Substitutions in an antibody Fv against a peptidase C39 domain-containing protein

The target is a peptidase C39 domain-containing protein from unclassified Candidatus Peregrinibacteria, possibly a single domain of it.

Target sequence: MDRLPVRSSAQTENWLCGPMGLKMVMQYLGKRSHERKIARLARATQEYGTTGEGLIFAAKQYGFHEAHIRDHSTIDDIRTFIHNRRMPVIVDYWSGDDGHYSVVTGIDDEDDENIHFQDPALGHECSWPINDFLRNWFDFETPYLVNKEDIILQRMIVLQNHITQTRTDIQKTLS

Starting Fv, numbered sequentially along each chain: VH: QVQLQESGPGLVAPSQSLSITCTVSGFSLTKYMVNWVRQPPGKGLEWLGMIIAIGLALYNSALKSRLSISKDNSKSQVFLKMNSLHTDDTARYYCARRIRKNKGYWGQGTTLTVSS VL: DIVLTQSPASLSASVGETVTITCRASGNLNHGVAWYQQKQGKSPQLLVYYAKKLADGVPSRFSGSGSGTQYSLKINSLQPEDFGSYYCQHRPLIPRTFGGGTKLEIK

Modelled complex:
Amino acid sequence: MDRLPVRSSAQTENWLCGPMGLKMVMQYLGKRSHERKIARLARATQEYGTTGEGLIFAAKQYGFHEAHIRDHSTIDDIRTFIHNRRMPVIVDYWSGDDGHYSVVTGIDDEDDENIHFQDPALGHECSWPINDFLRNWFDFETPYLVNKEDIILQRMIVLQNHITQTRTDIQKTLS
Amino acid sequence: QVQLQESGPGLVAPSQSLSITCTVSGFSLTKYMVNWVRQPPGKGLEWLGMIIAIGLALYNSALKSRLSISKDNSKSQVFLKMNSLHTDDTARYYCARRIRKNKGYWGQGTTLTVSS
Amino acid sequence: DIVLTQSPASLSASVGETVTITCRASGNLNHGVAWYQQKQGKSPQLLVYYAKKLADGVPSRFSGSGSGTQYSLKINSLQPEDFGSYYCQHRPLIPRTFGGGTKLEIK
């Protein structure tokens, strides 16, 4: 299975999936970070978890100036980031009772196959059928659904649009 | 303090209709979804459906033709209605709040007996 | 609809033993599994959700695990208050089907 080598990490509290997801993507991109500091920068709270805007602010504080939110994304957008750009992305989706963030590390070619995550709540890799994920690819602007306008639809969090020069690329060039 | 309490008719004849009320306190129905679950005597749990905060109801497909879930936000009440009752509908009926902040709240349940 | 099969259907164990209850599904549960304890004549009580997250007030001797189509609830160092029935439920998809239950009896 051709998955991006994102190292697993477990969130330390049930409301820290956003900060831990961000930490895992930053580590993949070669940036050292800590869940607690990310949580402070993102203004994560036990009541509300972490907003997409909070994650973007935290990512920019670590130097990811292209960091942005993409709403109304598609499964093919995920494929572009994973396959073509080799860039893990954070997805915001409904886990059954609450919103959740996980890091996409792989996605299969056919829609009747799987999407693959590093899930900070589990502390290890897992997979969903793509169609199950798509049915649950929503969240709300608050932990409470008050209005239809509060719906976050098909959101992913992107730290960079493209892989920049990395230590690995330099090593290949010099060898 | 979060509380849910079910109330209903207790005994109903077959082919008639059922209405059970879940009265909630300690949280707002404009913010939290509520599930309905039943348990026949000596048997397991069966999920019936739910109503989400904006008022949309979702149902167990096996029972959808006979079920209606609605609510009155101002009275803090959720209603389960079921038509064309069978003796197999004899059960304890529960309402339960959405799991949030590591907590799941259930009512005490109310027993419905469907008997001729 | 996803069918959940719990095993064993009933179980007897002594205080201090470790027991494991399994929940097997006809389709992927996507880690959205909750576990409930129900004592005789009482409402179900949440133990675990999202496969492994403990609910507030649940002793650490309870733990959940699993992936895909198979999940487990483990009770270490069984206590007298742990007897009753246990149910799994999947929650991400509709209908939110329950398993058939496991009755735990303490010797």
């Amino acid at each position: 299975m051709d998955r991006l080598p994102v190292r697993s990490s477990a969130q330390t509290e049930n409301w820290l999936c956003g900060p831990m997801g961000l930490k895992m993507v930053m580590q993949y991109l070669g940036k050292r970070s800590h869940e607690r500091k990310i949580a402070r920068l993102a203004r994560a709270t036990q009541e509300y978890g972490t907003t997409g805007e909070g994650l973007i602010f935290a990512a920019k504080q670590y130097g990811f100036h292209e960091a942005h939110i993409r709403d109304h994304s598609t499964i093919d957008d995920i494929r572009t980031f994973i396959h073509n750009r080799r860039m893990p992305v954070i997805v915001d989706y409904w886990s059954g009772d609450d919103g959740h963030y996980s890091v996409v590390t792989g996605i299969d070619d056919e829609d009747d196959e799987n999407i693959h995550f590093q899930d900070p709540a589990l502390g290890h890799e897992c997979s969903w059928p793509i169609n199950d994920f798509l049915r649950n690819w929503f969240d709300f602007e608050t932990p409470y659904l008050v209005n239809k306008e509060d719906i976050i639809l098909q959101r992913m969090i992107v730290l960079q649009n493209h892989i920049t020069q990395t230590r690995t690329d330099i090593q290949k060039t010099l060898s | 303090q979060v509380q849910l309490q079910e109330s209903g008719p207790g005994l109903v004849a077959p082919s008639q209709s059922l209405s059970i009320t879940c009265t909630v306190s300690g949280f707002s129905l404009t913010k939290y979804m509520v599930n309905w679950v039943r348990q026949p005597p000596g048997k397991g749990l069966e999920w019936l459906g739910m109503i989400i905060a904006i008022g949309l109801a979702l149902y167990n497909s096996a029972l959808k033709s006979r079920l209606s879930i609605s609510k009155d936000n101002s009275k803090s009440q959720v209603f389960l209605k079921m038509n064309s009752l069978h003796t197999d509908d004899t059960a304890r009926y529960y309402c339960a709040r959405r799991i949030r902040k590591n907590k799941g709240y259930w009512g005490q349940g109310t027993t419905l007996t469907v008997s001729s | 609809d996803i069918v959940l099969t719990q095993s064993p259907a009933s179980l007897s164990a002594s205080v201090g033993e470790t027991v494991t209850i399994t929940c097997r599904a006809s389709g992927n549960l996507n880690h959205g599994v909750a576990w409930y304890q129900q004592k005789q004549g009482k409402s179900p009580q949440l133990l675990v959700y999202y496969a492994k997250k403990l609910a507030d007030g649940v002793p650490s001797r309870f733990s959940g695990s699993g992936s895909g189509t198979q999940y487990s609830l483990k009770i270490n160092s069984l206590q007298p208050e742990d007897f009753g029935s246990y149910y799994c439920q999947h929650r991400p998809l509709i209908p939110r089907t329950f398993g058939g239950g496991t009755k735990l009896e303490i010797k």

All structures and binding effects are computed rather than measured.

Introducing VH R100P/VL H31Y leaves predicted affinity about unchanged, and the starting design remains the incumbent. Proline in CDR-H3 gives up the arginine's salt bridge to target D98, hydrogen bond to the E47 backbone and packing on P143. Tyrosine in CDR-L1 packs on target L122 and C126, as histidine does. The pose shifts, and VH Y32 gains contact with target E47, possibly offsetting the losses.

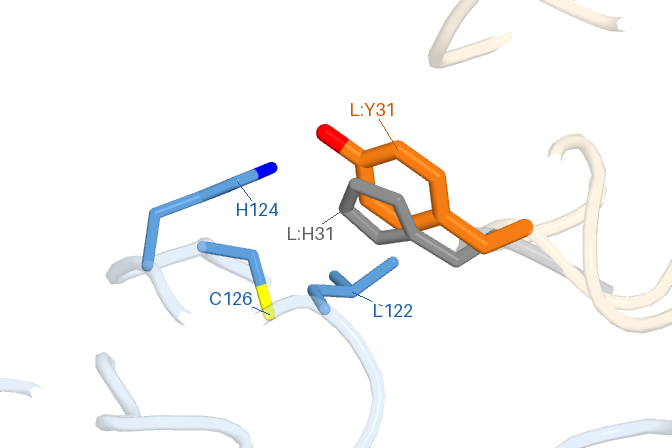
VL H31Y near target L122, H124 and C126, with the old side chain gray, the new one orange and target residues blue. These views use one predicted model apiece and draw its polar contacts as dashes; the text counts only contacts that most of the models share.

The predicted affinity conferred by VH I99L/VL Y49R trails the incumbent's by far. VH I99 packs on target D97, while framework residue VL Y49 only grazes target N14. One substitution moves a side-chain branch and the other adds charge, but the variant cannot be placed reliably, so the cause is unresolved.

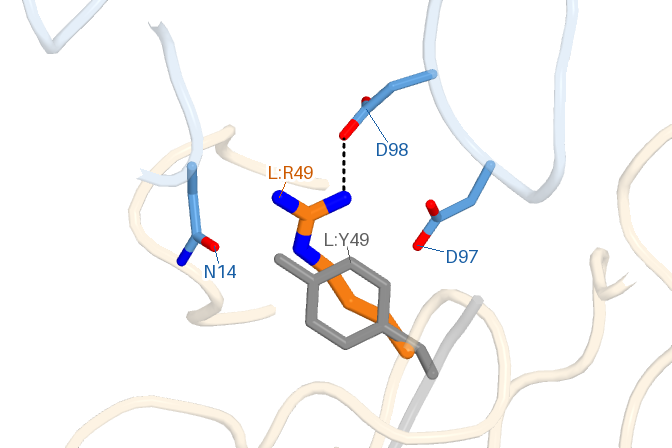
VL Y49R near target N14, D97 and D98.

Modeling suggests that VH R100I/VL L93N greatly loosens binding. Isoleucine cannot form the salt bridge to target D98, and polar asparagine replaces a CDR-L3 leucine that packs on target D132. No dependable pose emerges. Since the proline variant tolerates losing VH R100, the missing charge alone is an unlikely explanation.

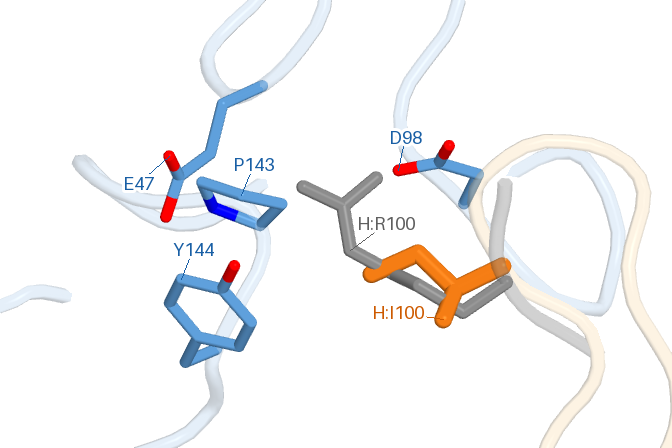
VH R100I near target E47, D98, P143 and Y144.

With VH R98Y/N102G introduced, predicted affinity falls sharply and the pose becomes uncertain. In the incumbent, VH R98 pairs with target D98 and hydrogen-bonds to the D97 and P143 backbones, while VH N102 hydrogen-bonds to target N14. Neutral tyrosine and glycine probably cannot reproduce this polar network.

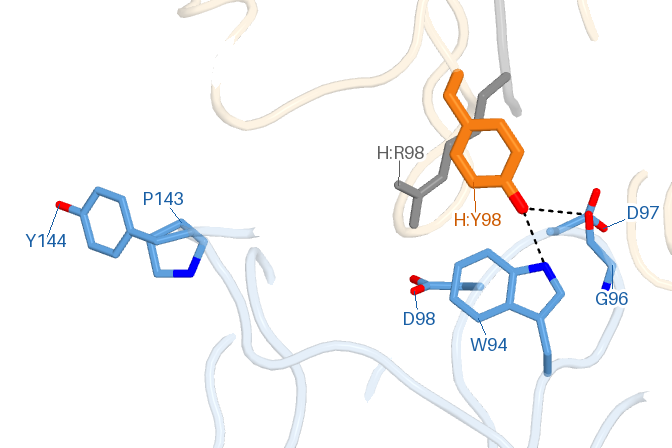
VH R98Y near target D97, D98 and P143.

Introducing VH Y32D/VL R96L greatly lowers predicted affinity and leaves no reliable pose. The variant removes an aromatic ring that packs on target Y144, along with an arginine that bonds to target D97 and the G96 backbone. Making the binder more negative plausibly disfavors this acidic site.

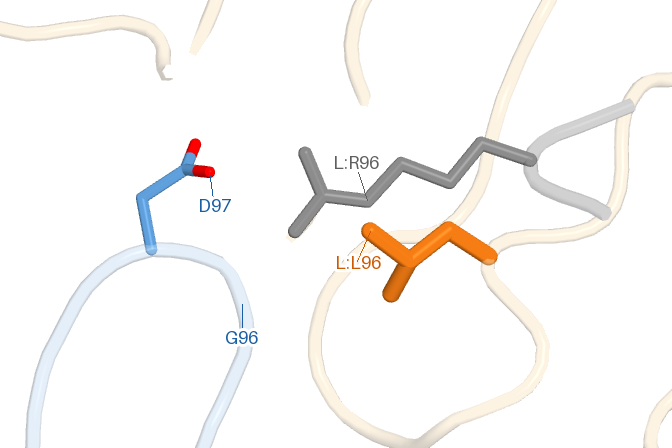
VL R96L near target G96 and D97.

The affinity computed for VH Y32L/A53K is far below the incumbent's. Leucine replaces the ring against target Y144, and a long, charged lysine replaces the CDR-H2 alanine against target L145. Either could spoil the packing, but the modeled arrangement is too uncertain to tell.

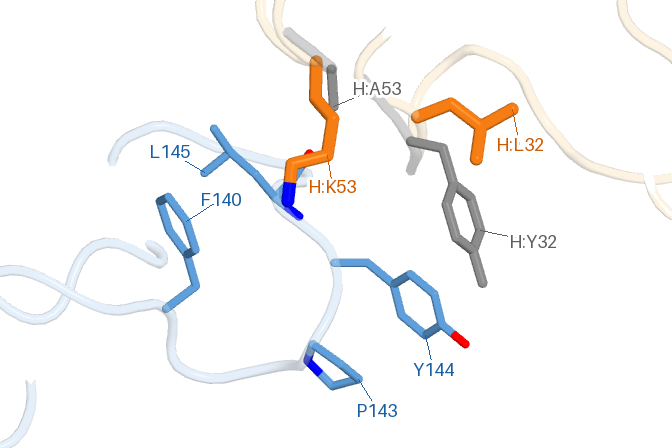
VH Y32L/A53K laid onto the incumbent's pose, near target F140, P143, Y144 and L145.

Modeling indicates much weaker binding for VL H31F/K52W, again without a trustworthy pose. Both original residues pack on target L122, and VL K52 in CDR-L2 also hydrogen-bonds to its backbone. The earlier tolerance of tyrosine at VL 31 makes the bulky tryptophan the likelier cause, although it is not tested alone.

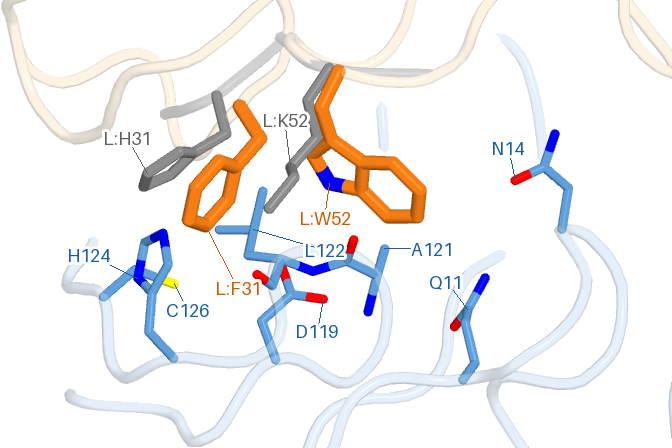
VL H31F/K52W laid onto the incumbent's pose, near target A121, L122, H124 and C126.

With VH K31R/VL K53N introduced, predicted affinity rises, and this variant becomes the incumbent. Arginine in CDR-H1 preserves packing on target Y144. VL 53 goes from brushing target Q11, N14 and A121 to brushing only N14. The VH I99 backbone gains a hydrogen bond to target D97, while VL N30 loses one to target D132. These changes do not clearly explain the gain.

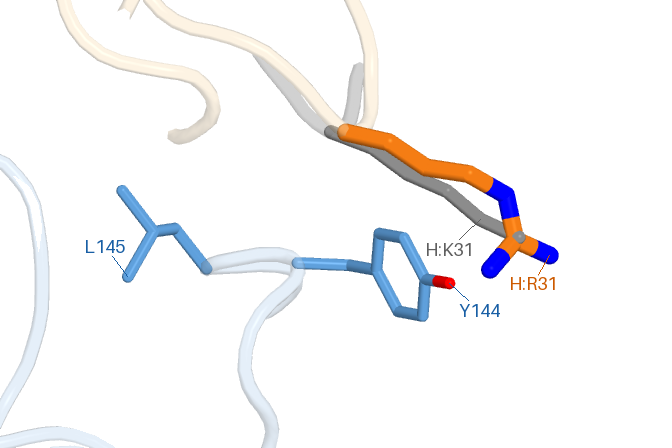
VH K31R near target Y144 and L145.

Introducing VH A53G/VL G32L raises predicted affinity, and both substitutions are carried forward. Where glycine in CDR-L1 scarcely reaches target S95, leucine packs on S95 and W128, plausibly filling unused space. VH G53 largely releases target L145, which neighboring VH I52 now contacts. VL N30 also regains its bond to target D132, although the new VH I99 bond disappears.

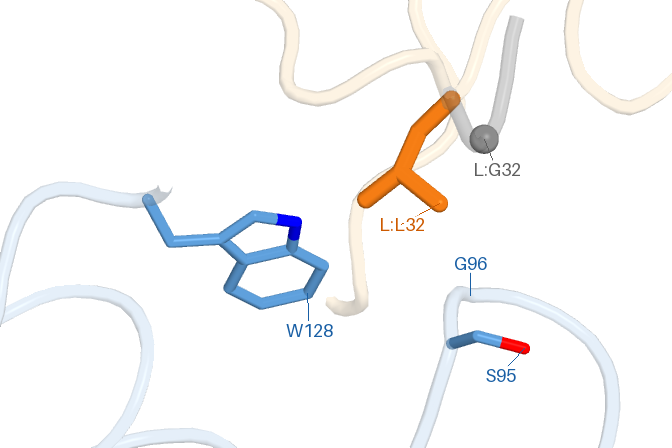
VL G32L near target S95, G96 and W128.

The predicted affinity conferred by VH G53R/N102T falls well short of the incumbent's. Arginine reaches target F140, but threonine loses the hydrogen bond to target N14. VH Y32, I52 and I54 also lose their packing on target Y144, L145 and N147, respectively, suggesting that the larger residue may displace the surrounding loops.

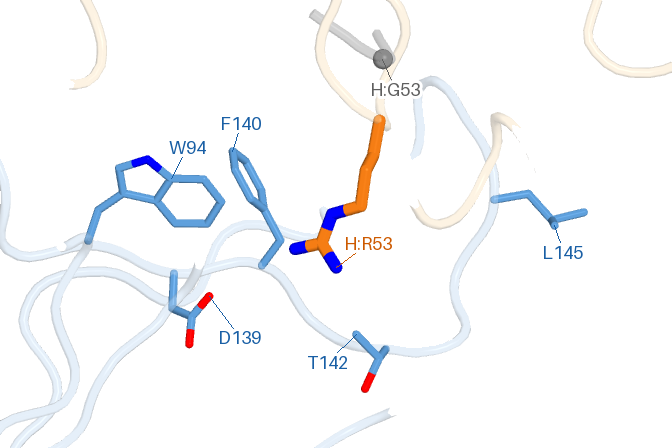
VH G53R near target W94, F140 and L145.

The modeled complex suggests that VH I52V/G53I binds much more loosely than the incumbent. Isoleucine at VH 53 packs on target L145, but the shorter valine loses that contact. VH Y32 leaves target Y144, and VH R98 and R100 leave target P143. As with lysine and arginine, bulk at VH 53 may fit poorly, though each comes with another substitution.

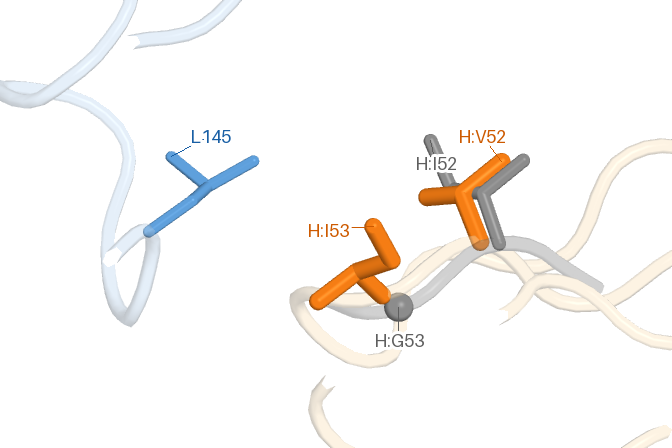
VH I52V/G53I near target L145.

With VH R31H/VL N28R introduced, predicted affinity increases, making this variant the incumbent. Histidine maintains packing on target Y144. Arginine in CDR-L1 keeps the asparagine's packing on target P129 and adds hydrogen bonds to target N114 and the S127 backbone. Its longer reach is a plausible source of the gain, although the histidine may also contribute.

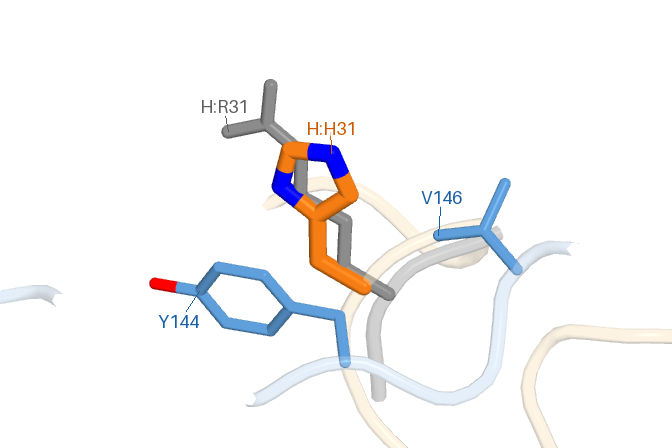
VH R31H near target Y144 and V146.

Introducing VH M33L/I99S sharply reduces predicted affinity. VH 33 exchanges a marginal contact with target W94 for one with L145, and the small serine gives up most of the isoleucine's packing on target D97. VL Y49 gains a hydrogen bond to target N14, which apparently does not compensate.

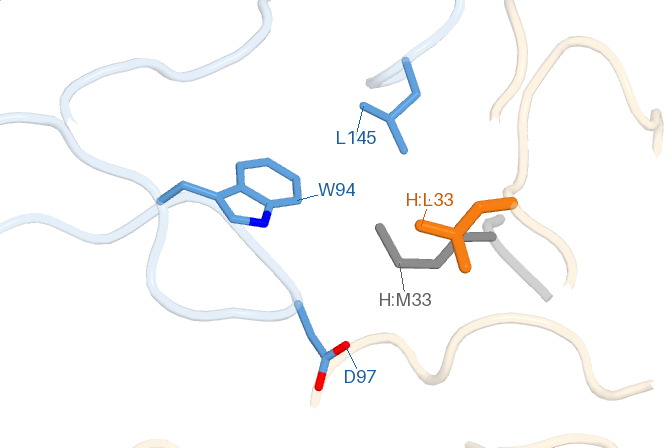
VH M33L near target W94, D97 and L145.

The affinity expected from VH K101F/VL R96Y is much lower than the incumbent's. Phenylalanine packs on target N14 and W15, where lysine only skims N14, Q46 and E47. Tyrosine, however, loses the salt bridge to target D97 and the hydrogen bond to the G96 backbone. Together with the VL R96L variant, this suggests that the arginine matters.

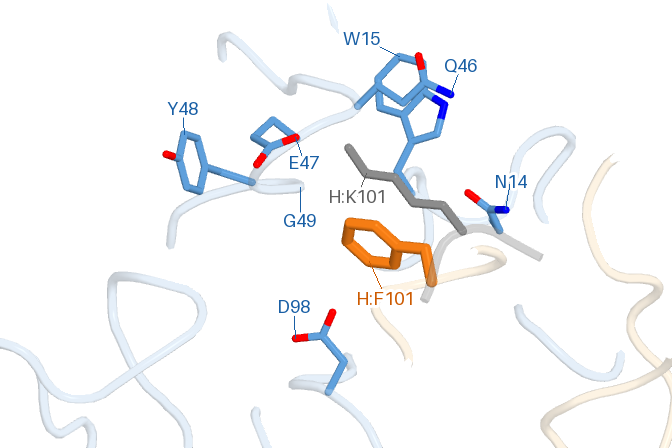
VH K101F near target N14, W15, Q46 and E47.

The best design carries VH K31H/A53G and VL N28R/G32L/K53N. It is predicted to bind far better than the starting Fv, with a confidently modeled interface.

Final sequence: VH: QVQLQESGPGLVAPSQSLSITCTVSGFSLTHYMVNWVRQPPGKGLEWLGMIIGIGLALYNSALKSRLSISKDNSKSQVFLKMNSLHTDDTARYYCARRIRKNKGYWGQGTTLTVSS VL: DIVLTQSPASLSASVGETVTITCRASGRLNHLVAWYQQKQGKSPQLLVYYAKNLADGVPSRFSGSGSGTQYSLKINSLQPEDFGSYYCQHRPLIPRTFGGGTKLEIK

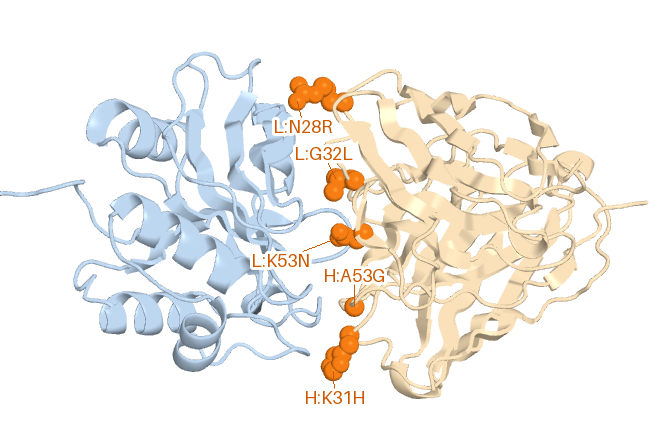
The final complex, with the target pale blue, the binder pale orange and side chains that differ from the start as orange spheres.

The predictions favor arginines around target D97 and D98, at VH 98, VL 91, VL 96 and, less strictly, VH 100. They favor packing by VH I99 on target D97, VH Y32 on Y144 and VL L32 on S95 and W128. Hydrogen bonds complete the interface, from VH N102 to target N14, VL R28 to N114 and S127, VL N30 to D132, VL Y50 to D119 and VL K52 to L122. VH 31 accepts lysine, arginine or histidine. Because all substitutions come in pairs, individual effects remain inferences, but the predictions argue against bulk at VH 53 or VL 52 and against replacing VH Y32, R98, I99, N102 or VL R96.